Substitutions in a minibinder directed at a DUF1579 domain-containing protein

A tryptophan on one strand of the target lies in a site made of aromatic strand residues and proline-containing loops. The target is a DUF1579 domain-containing protein from the Bacteroidota/Chlorobiota group, possibly a single domain of it, and the binder is a 76-residue helical miniprotein. All structures and outcomes here come from computation, and none has been measured.

Target sequence: MKKLTLVLLTFLFCGSSWSQTLDKYPFESSDKHPFGLLNPKAPRQTGDFASMIGQSECFSANRKPDGSWQDSLKMLWTFKYIMNGMAVQDETLKEDGKHSGSIRQYNADSAQWYVSYYSSSFAPNVLPVWHGNLMDGKIVLKMKQKSPNGLDGYSRLTFYEISDDSFKWIGEWVNDQETIVYPFWKISCHKKIDDKL

Starting binder: MEKFESEEDIIKFFKDNFKKAYKKAKKSGDSDDSALSSMLDKLLKAIEEGSSDFWNYFIQFSADEELYKRQLSLLK

A model of the two together, with the target as the first chain:
């Protein structure tokens, strides 16, 4: 009986101290707002991903060597506000076990997004970074990427057909002249309307 | 506007260039070319499988400027 009482007090004390600290961060993920909230002190463009915040049920397909698309794989795509609502993070959980995520920050001084990508397939020593903006209802992100034989170009990631309950994404390689376009990865998503809090 | 006849031509273009560089890197015996050949092997396998790992390796390959310059040197 005395041992149980001592252990119980220890857990209650630690829990209370931690809970008071978290109340200082009202835009962080919580039971009431499981995907966080946009902080009004963030650049307003930090809200550009607002339609994606939450969880989406998606179908993901990659390009095959014969030019056809693979059969779609199921993927759960989660977007949330992080760092007390100052940035956006996403995570993909795909049924083939190949998972990914990005940290997405809008820089008001350079007037563009910076998106750092990582995956479960390997831990790179330097994260790749895409840059870009919301333009004409699409979020377009680019990273310089030469072809295998040195043609100048870029990888282009596009969120498009964005609505309250769905969106699409496509990954392409494009040469600088835009005469070669190679779409290699496509995703289509519907928002998961779920969660009794 | 587009120069390729089909999307299969674009995929073949990528694969053929990676294969050429892979074969040259394997023959080199240089330790820097060992790292290049390891990355190119991963890229080629991901292309053949239609795997999203192609994306990860292609991104990492393109972001490593020293590795990329090494490949261009071998292709010339």
């Amino acid at each position: 009986m005395k041992k149980l009482t001592l252990v119980l007090l220890t857990f209650l004390f630690c829990g209370s101290s931690w809970s008071q600290t978290l109340d200082k961060y009202p835009f962080e993920s919580s039971d009431k707002h499981p995907f966080g909230l946009l902080n009004p002190k963030a650049p307003r463009q930090t809200g550009d991903f607002a339609s994606m915040i939450g969880q989406s049920e998606c179908f993901s397909a990659n390009r095959k060597p014969d030019g056809s698309w693979q059969d779609s794989l199921k993927m759960l795509w989660t977007f949330k506000y992080i760092m007390n609502g100052m940035a956006v993070q996403d995570e993909t959980l795909k049924e083939d076990g190949k998972h990914s995520g990005s940290i997405r920050q809008y820089n008001a001084d350079s007037a563009q997004w910076y998106v750092s990508y990582y995956s479960s397939s390997f831990a790179p020593n330097v994260l790749p970074v895409w840059h870009g903006n919301l333009m004409d209802g699409k979020i377009v992100l680019k990273m310089k990427q030469k072809s295998p034989n040195g043609l100048d170009g870029y990888s282009r990631l596009t969120f498009y057909e964005i609505s309250d309950d769905s969106f699409k994404w496509i990954g392409e390689w494009v040469n600088d002249q835009e005469t070669i376009v190679y779409p290699f990865w496509k995703i289509s998503c519907h928002k998961k309307i779920d969660d009794k809090l | 506007m587009e120069k390729f006849e089909s999307e299969e031509d674009i995929i073949k273009f990528f694969k053929d260039n990676f294969k050429k560089a892979y074969k040259k890197a394997k023959k080199s015996g240089d330790s820097d070319d060992s790292a290049l050949s390891s990355m190119l092997d991963k890229l080629l396998k991901a292309i053949e499988e239609g795997s999203s790992d192609f994306w990860n390796y292609f991104i990492q390959f393109s972001a490593d400027e020293e590795l990329y310059k090494r490949q261009l040197s071998l292709l010339k």

Every substitution is in the binder. Each mutant is built on and compared with the incumbent, the best design up to that point.

Introduced into the starting binder, F14V+F18V+S51T is a predicted setback for binding. Phe14 and Phe18 of the first helix rest against target Pro148, Phe14 also meets target Trp173, and loop residue Ser51 hydrogen-bonds to target Lys98. The mutant has no dependable placement. Valine may be too short to replace rings stacked against proline, though the three effects cannot be separated.

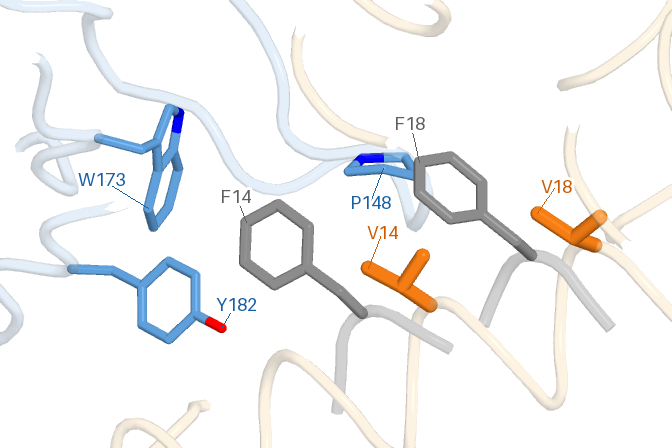
F14V and F18V near target Pro148, Trp173 and Tyr182, with old side chains in gray, new ones in orange and target residues in blue. Only one of the repeated predictions is pictured each time, with dashes for its possible hydrogen bonds; the discussion ignores those that don't recur across predictions.

Engineered into the same design, F13V is predicted to tighten binding greatly. Phe13, in the first helix, contacts target Asn149 and Leu151, whereas valine keeps only Asn149. Binder Leu72 leaves Asn149, but Lys42 gains target Phe122 and Trp55 gains target Trp173. The smaller side chain plausibly lets the whole binder seat better. This mutant becomes the incumbent.

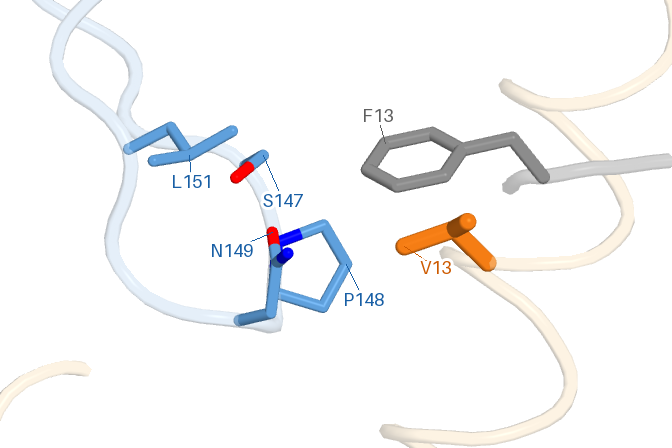
F13V beside target Ser147, Pro148, Asn149 and Leu151.

Set against the incumbent, W55Y is predicted to underperform by a wide margin. Trp55, in the third helix, lies among target Trp173, Tyr182 and Phe184, and with tyrosine the complex cannot be modelled reliably. A smaller ring with a polar hydroxyl probably fills this aromatic patch less well than the broad indole.

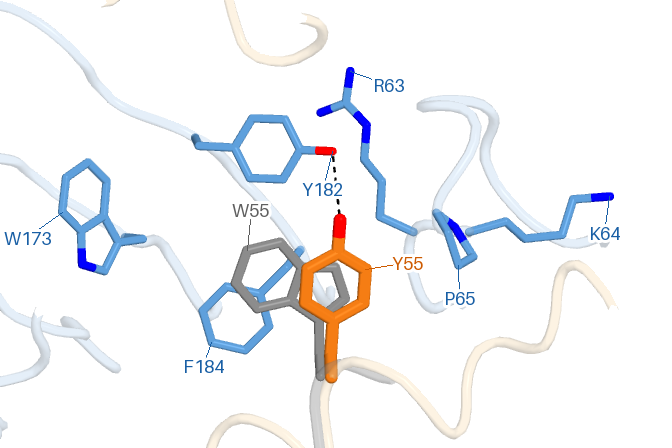
W55Y with target Pro65, Trp173, Tyr182 and Phe184.

For E7W+K42D+Q60E, the predicted binding outlook is strongly negative. In the incumbent, Glu7 forms a salt bridge with target Arg63 and leans on Tyr182, while Lys42 and Gln60 flank target Phe122. The mutant's position is unresolved. Losing the charge pair and putting carboxylates beside a nonpolar ring could both contribute.

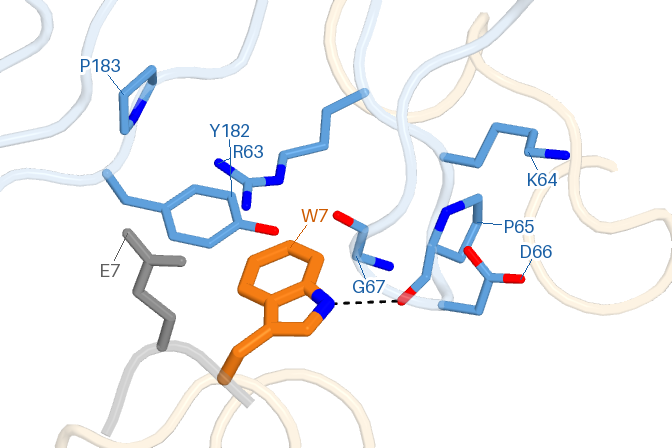
E7W near target Arg63, Pro65 and Tyr182.

By prediction, I10Y+V13I+N17A is a loss for binding. Along the first helix, Tyr10 adds target Ile180 to the Tyr182 contact of Ile10, Ile13 only grazes target Asn149, and Ala17 keeps Pro148 but gives up Asn149. The binder shifts, making new contacts near target Asn62 and Arg63 while its Met39 and Lys42 leave target Phe122. Added bulk at positions 10 and 13 may be what displaces it.

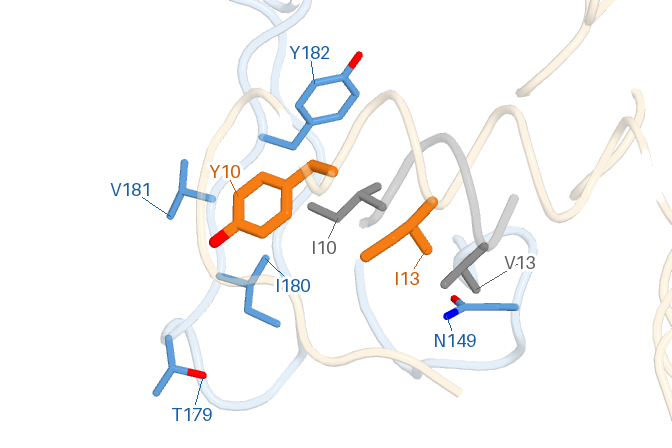
I10Y and V13I beside target Asn149, Ile180 and Tyr182.

The modelled grip of the E7Q mutant loosens. Glutamine contacts target Ile180 in place of the Arg63 salt bridge and the Tyr182 contact. Binder Asn56 gains a hydrogen bond to target Tyr117, but Phe4 loses target Trp173 and Ile180, and Asn17 loses Pro148. Since glutamine and glutamate are nearly the same size, the charge appears to be what anchors this end of the helix.

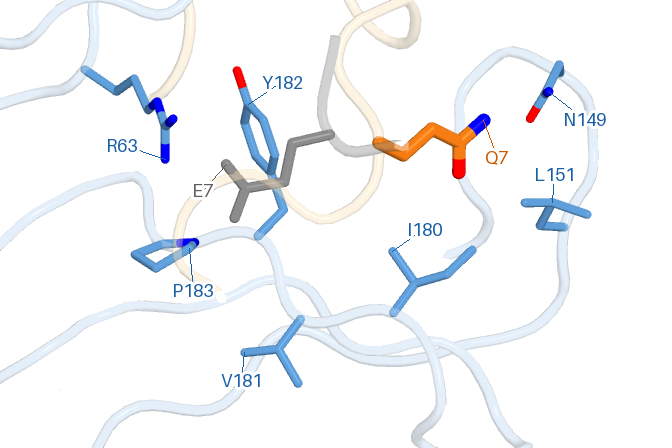
E7Q with target Arg63, Ile180 and Tyr182.

Introduced together, F18D+N56W+Y68F is expected to be a severe setback for binding. It places a charge where Phe18 covers target Pro148 and a bulky ring where Asn56 hydrogen-bonds to target Ser119. It also removes the hydroxyl of Tyr68, a fourth-helix residue bonded to the backbone of target Lys146 and Ser147. No trustworthy complex emerges, and the cause cannot be assigned to one substitution.

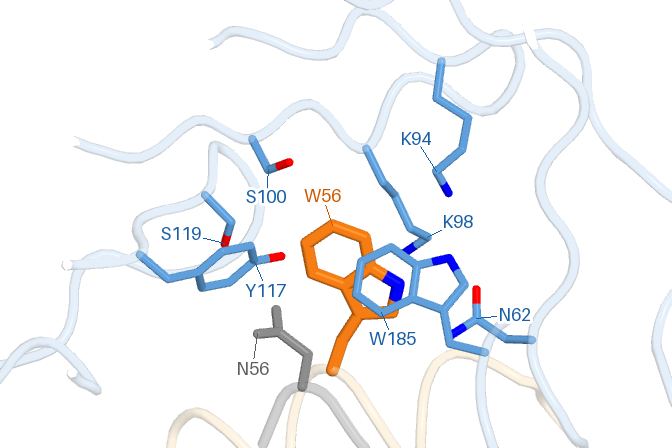
N56W near target Lys98, Tyr117 and Ser119.

Engineered into the incumbent, F4L+F14L+Y57A loosens predicted binding sharply. Leu4, in the N-terminal loop, keeps target Leu151, Trp173 and Ile180, Leu14 keeps Pro148, and Ala57 keeps Phe122, but positions 4 and 14 both lose target Ser147. Binder Phe54 gains target Pro65, while Asn17 and Met39 lose contacts. Removing three rings at once probably leaves too little surface buried.

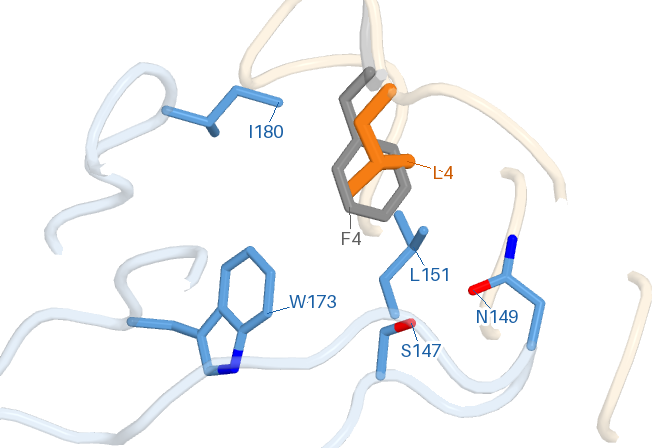
F4L with target Ser147, Leu151, Trp173 and Ile180.

The Y57F+S62M+L75H mutant is computed to fall far short of the incumbent. In the third helix, Tyr57 lies against target Phe122 and Ser62 hydrogen-bonds to target Gln145, while Leu75, near the binder's end, only brushes target Pro148. The mutant's placement is uncertain. Methionine is larger than serine and lacks its hydroxyl, which makes S62M a plausible but unproven cause.

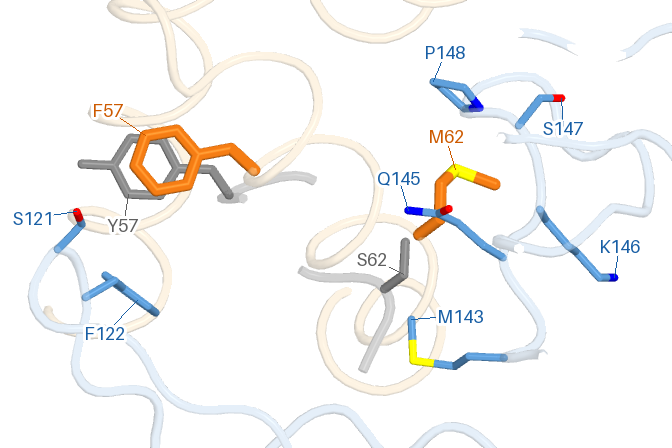
S62M and Y57F, laid onto the earlier design's pose, near target Phe122, Met143 and Gln145.

The predicted outlook for N17S+S52V+N56E is positive. Ser17 retains target Pro148 and Asn149. Val52, in the loop before the third helix, extends the contact with target Asn62 to Lys64 and Gln70. Glu56 keeps the hydrogen bond to target Ser119 and also bonds to and rests against Tyr117, as suits a longer side chain accepting from two hydroxyls. Binder Phe54 gains target Pro65. The credit cannot be divided, and all three substitutions are carried forward.

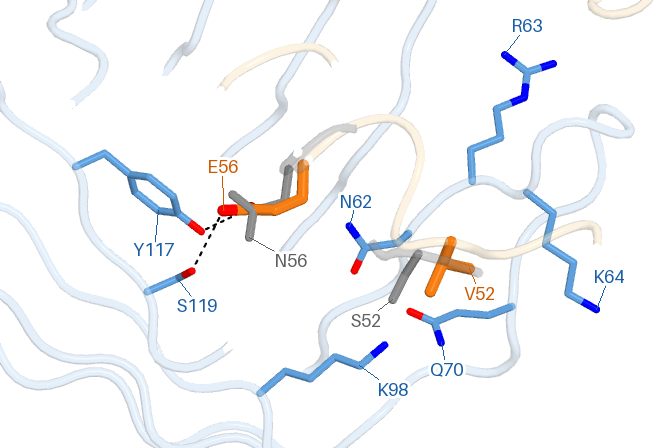
S52V and N56E with target Asn62, Lys64, Gln70, Tyr117 and Ser119.

On the modelled evidence, I10V+S17A+G50N is a gain for binding. Val10 keeps target Tyr182 and releases Ile180, and Ala17 preserves the contacts of serine. Where loop residue Gly50 only skims the target, Asn50 lies against target Lys64 and Asp66 and hydrogen-bonds to both the backbone and side chain of Asp66. These amide bonds are the likeliest explanation, although G50N is not tested alone. This mutant becomes the incumbent.

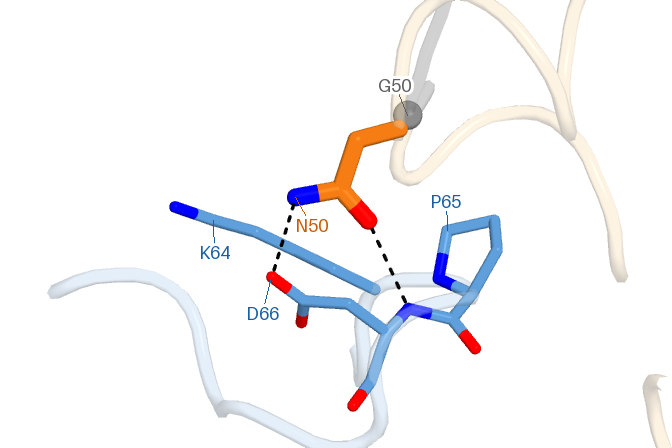
G50N beside target Lys64, Pro65 and Asp66.

With S51D, the predicted grip on the target loosens drastically. Loop residue Ser51 makes only glancing contact with target Pro65, yet the aspartate mutant cannot be placed with any assurance. So light a contact does not explain the result.

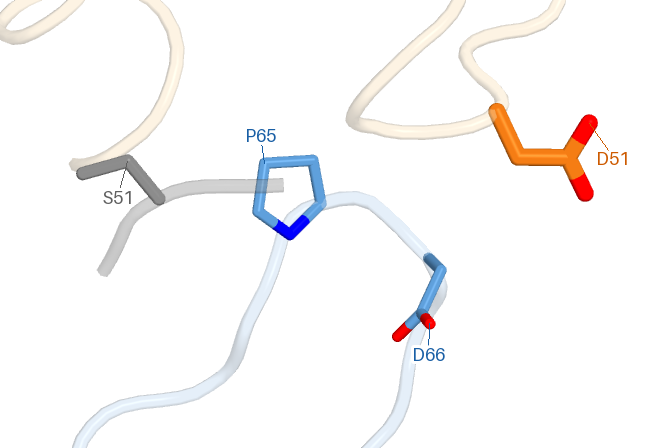
S51D, laid onto the earlier design's pose, near target Pro65 and Asp66.

Introduced at the binder's N-terminus, E2K+K3E+F4I is a large predicted setback. Lys2 gains a backbone hydrogen bond to target Asn149, and position 3 stays at the fringe of target Leu151. Ile4 keeps Leu151, Trp173 and Ile180 but loses Ser147. Farther off, Ile11 loses target Pro65, Val52 loses target Asn62, and Glu56 loses its bond to target Tyr117. The modest local changes do not account for these distant losses.

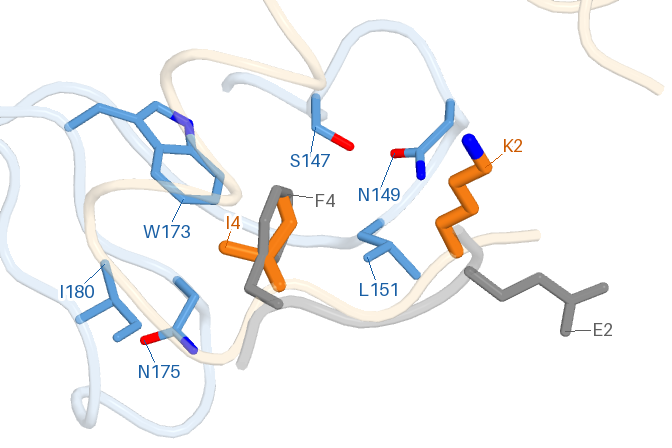
F4I and E2K with target Asn149, Leu151, Trp173 and Ile180.

Engineered into the incumbent, F4I+Q60N+Y68Q tightens predicted binding. Ile4 makes the same contacts as in the preceding mutant, so isoleucine there is unlikely to explain that loss alone. Asn60, in the third helix, adds target Pro124 to Phe122. Gln68 gives up the hydrogen bond from Tyr68 to the target Ser147 backbone and scarcely reaches Lys146. Binder Val13, Lys42 and Gln71 gain contact with target Asn149, Phe122 and Pro148, respectively, suggesting that smaller side chains allow a closer overall fit. All three substitutions are retained.

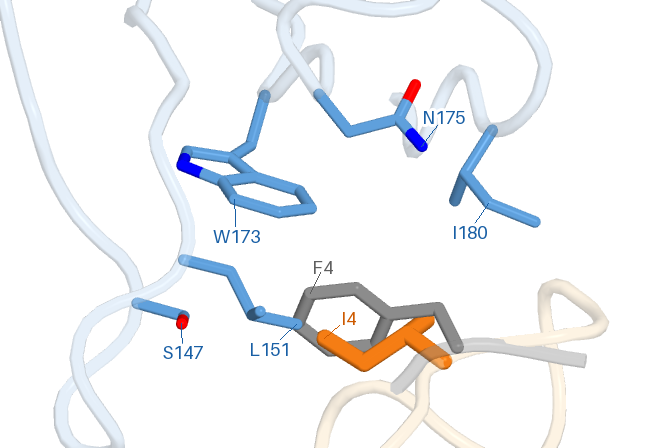
F4I beside target Ser147, Leu151, Trp173 and Ile180.

Against this new incumbent, V13L+F18Y+V52H is predicted to underperform. Leu13 has only marginal contact with target Asn149, Tyr18 stays on Pro148, and His52 trades target Lys64 for a hydrogen bond to Gln70. Binder Phe58 moves from target Pro148 to Trp173, while Trp55 loses Trp173 and Ile11 loses Tyr182. The larger side chains may disturb the central packing by more than the new bond repays.

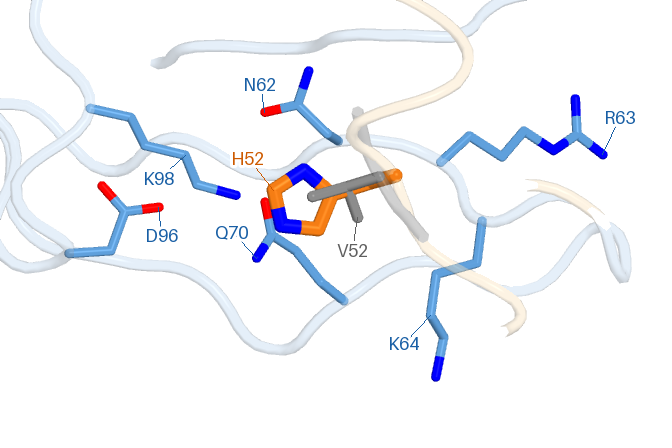
V52H with target Asn62, Lys64 and Gln70.

For E56L, the computed binding outlook is very poor. Glu56 hydrogen-bonds to target Tyr117 and Ser119, which the leucine side chain cannot do, and the mutant has no reliable bound arrangement. This hydroxyl-bearing patch appears to need a polar partner, consistent with the earlier result for the mutant containing Trp56.

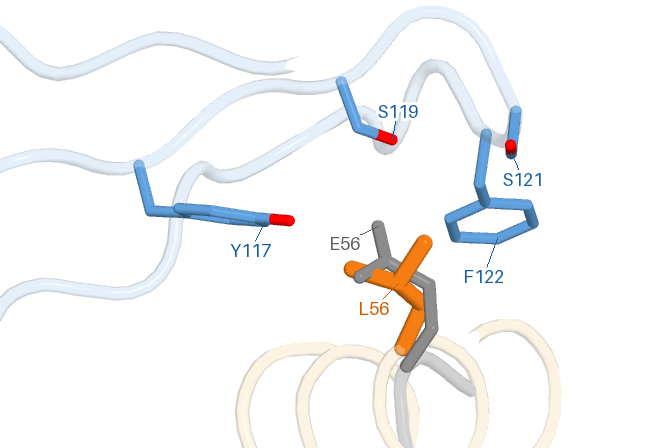
E56L near target Tyr117, Ser119 and Phe122.

As modelled, E2K+S51D+K69N makes little difference to binding. Position 2 bonds to target Asn149 through its backbone with either side chain, Asp51 stays at the edge of target Pro65, and binder position 69 has no persistent target contact. Binder Asp53 and Phe54 gain contact with target Lys98 and Pro65. S51D is tolerated in this setting, so its earlier penalty is not a general one. The incumbent stays.

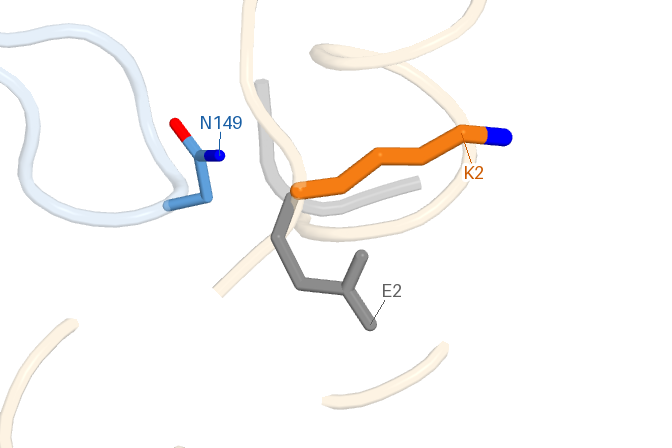
E2K beside target Asn149.

The predicted grip of K27E+S38A+S51D neither tightens nor loosens appreciably. Binder positions 27 and 38, in the first and second helices, have no lasting contact with the target, and Asp51 again only skirts target Pro65. The Asp53 and Phe54 gains recur, while Val13 loses target Asn149 and Val52 loses target Asn62. These changes seem to balance, and the incumbent stays.

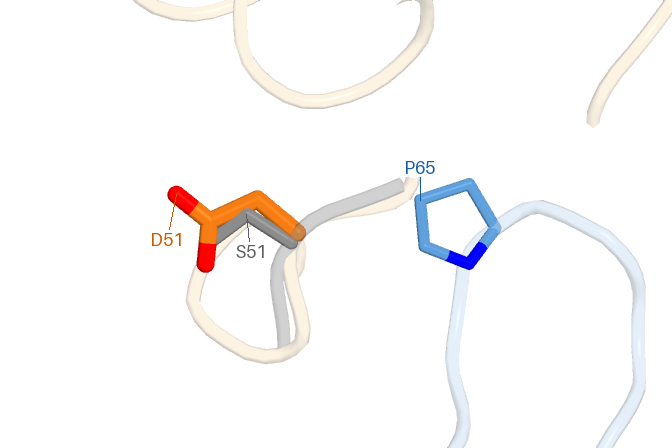
S51D beside target Pro65.

The best design overall carries F4I+I10V+F13V+N17A+G50N+S52V+N56E+Q60N+Y68Q. Its interface is modelled with confidence, and it is predicted to bind far better than the starting design.

Final binder: MEKIESEEDVIKVFKDAFKKAYKKAKKSGDSDDSALSSMLDKLLKAIEENSVDFWEYFINFSADEELQKRQLSLLK

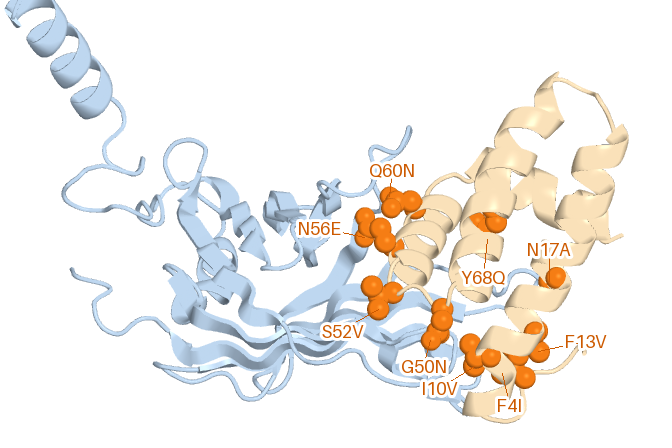
The whole final complex, with the target in pale blue, the binder in pale orange and side chains that differ from the start as orange spheres.

For this target, the predictions favor a nonpolar center surrounded by well-matched polar contacts. Single substitutions give the clearest guidance: tryptophan at binder position 55 against target Trp173, Tyr182 and Phe184, glutamate at 7 opposite target Arg63, a hydrogen-bonding residue such as glutamate at 56 facing target Tyr117 and Ser119, and a compact valine at 13 beside target Asn149.

Combined substitutions give weaker support for phenylalanines at binder positions 14 and 18 over target Pro148, asparagine at 50 against target Asp66, valine at 52 along target Asn62, Lys64 and Gln70, and serine at 62 for target Gln145. Small residues appear to suit 10 and 17, and isoleucine is accommodated at 4. In the final model, binder Met39, Lys42, Tyr57 and Asn60 surround target Phe122, Ile59 covers target Pro128, Trp130 and Phe184, and Asp53 pairs with target Lys98.

The predictions disfavor a smaller ring at binder position 55, loss of the charge at 7, a nonpolar residue at 56 and added bulk at 13. Aspartate at 51 is at best neutral in the mutants examined, and changes away from the interface, at 27, 38 and 69, bring no evident benefit.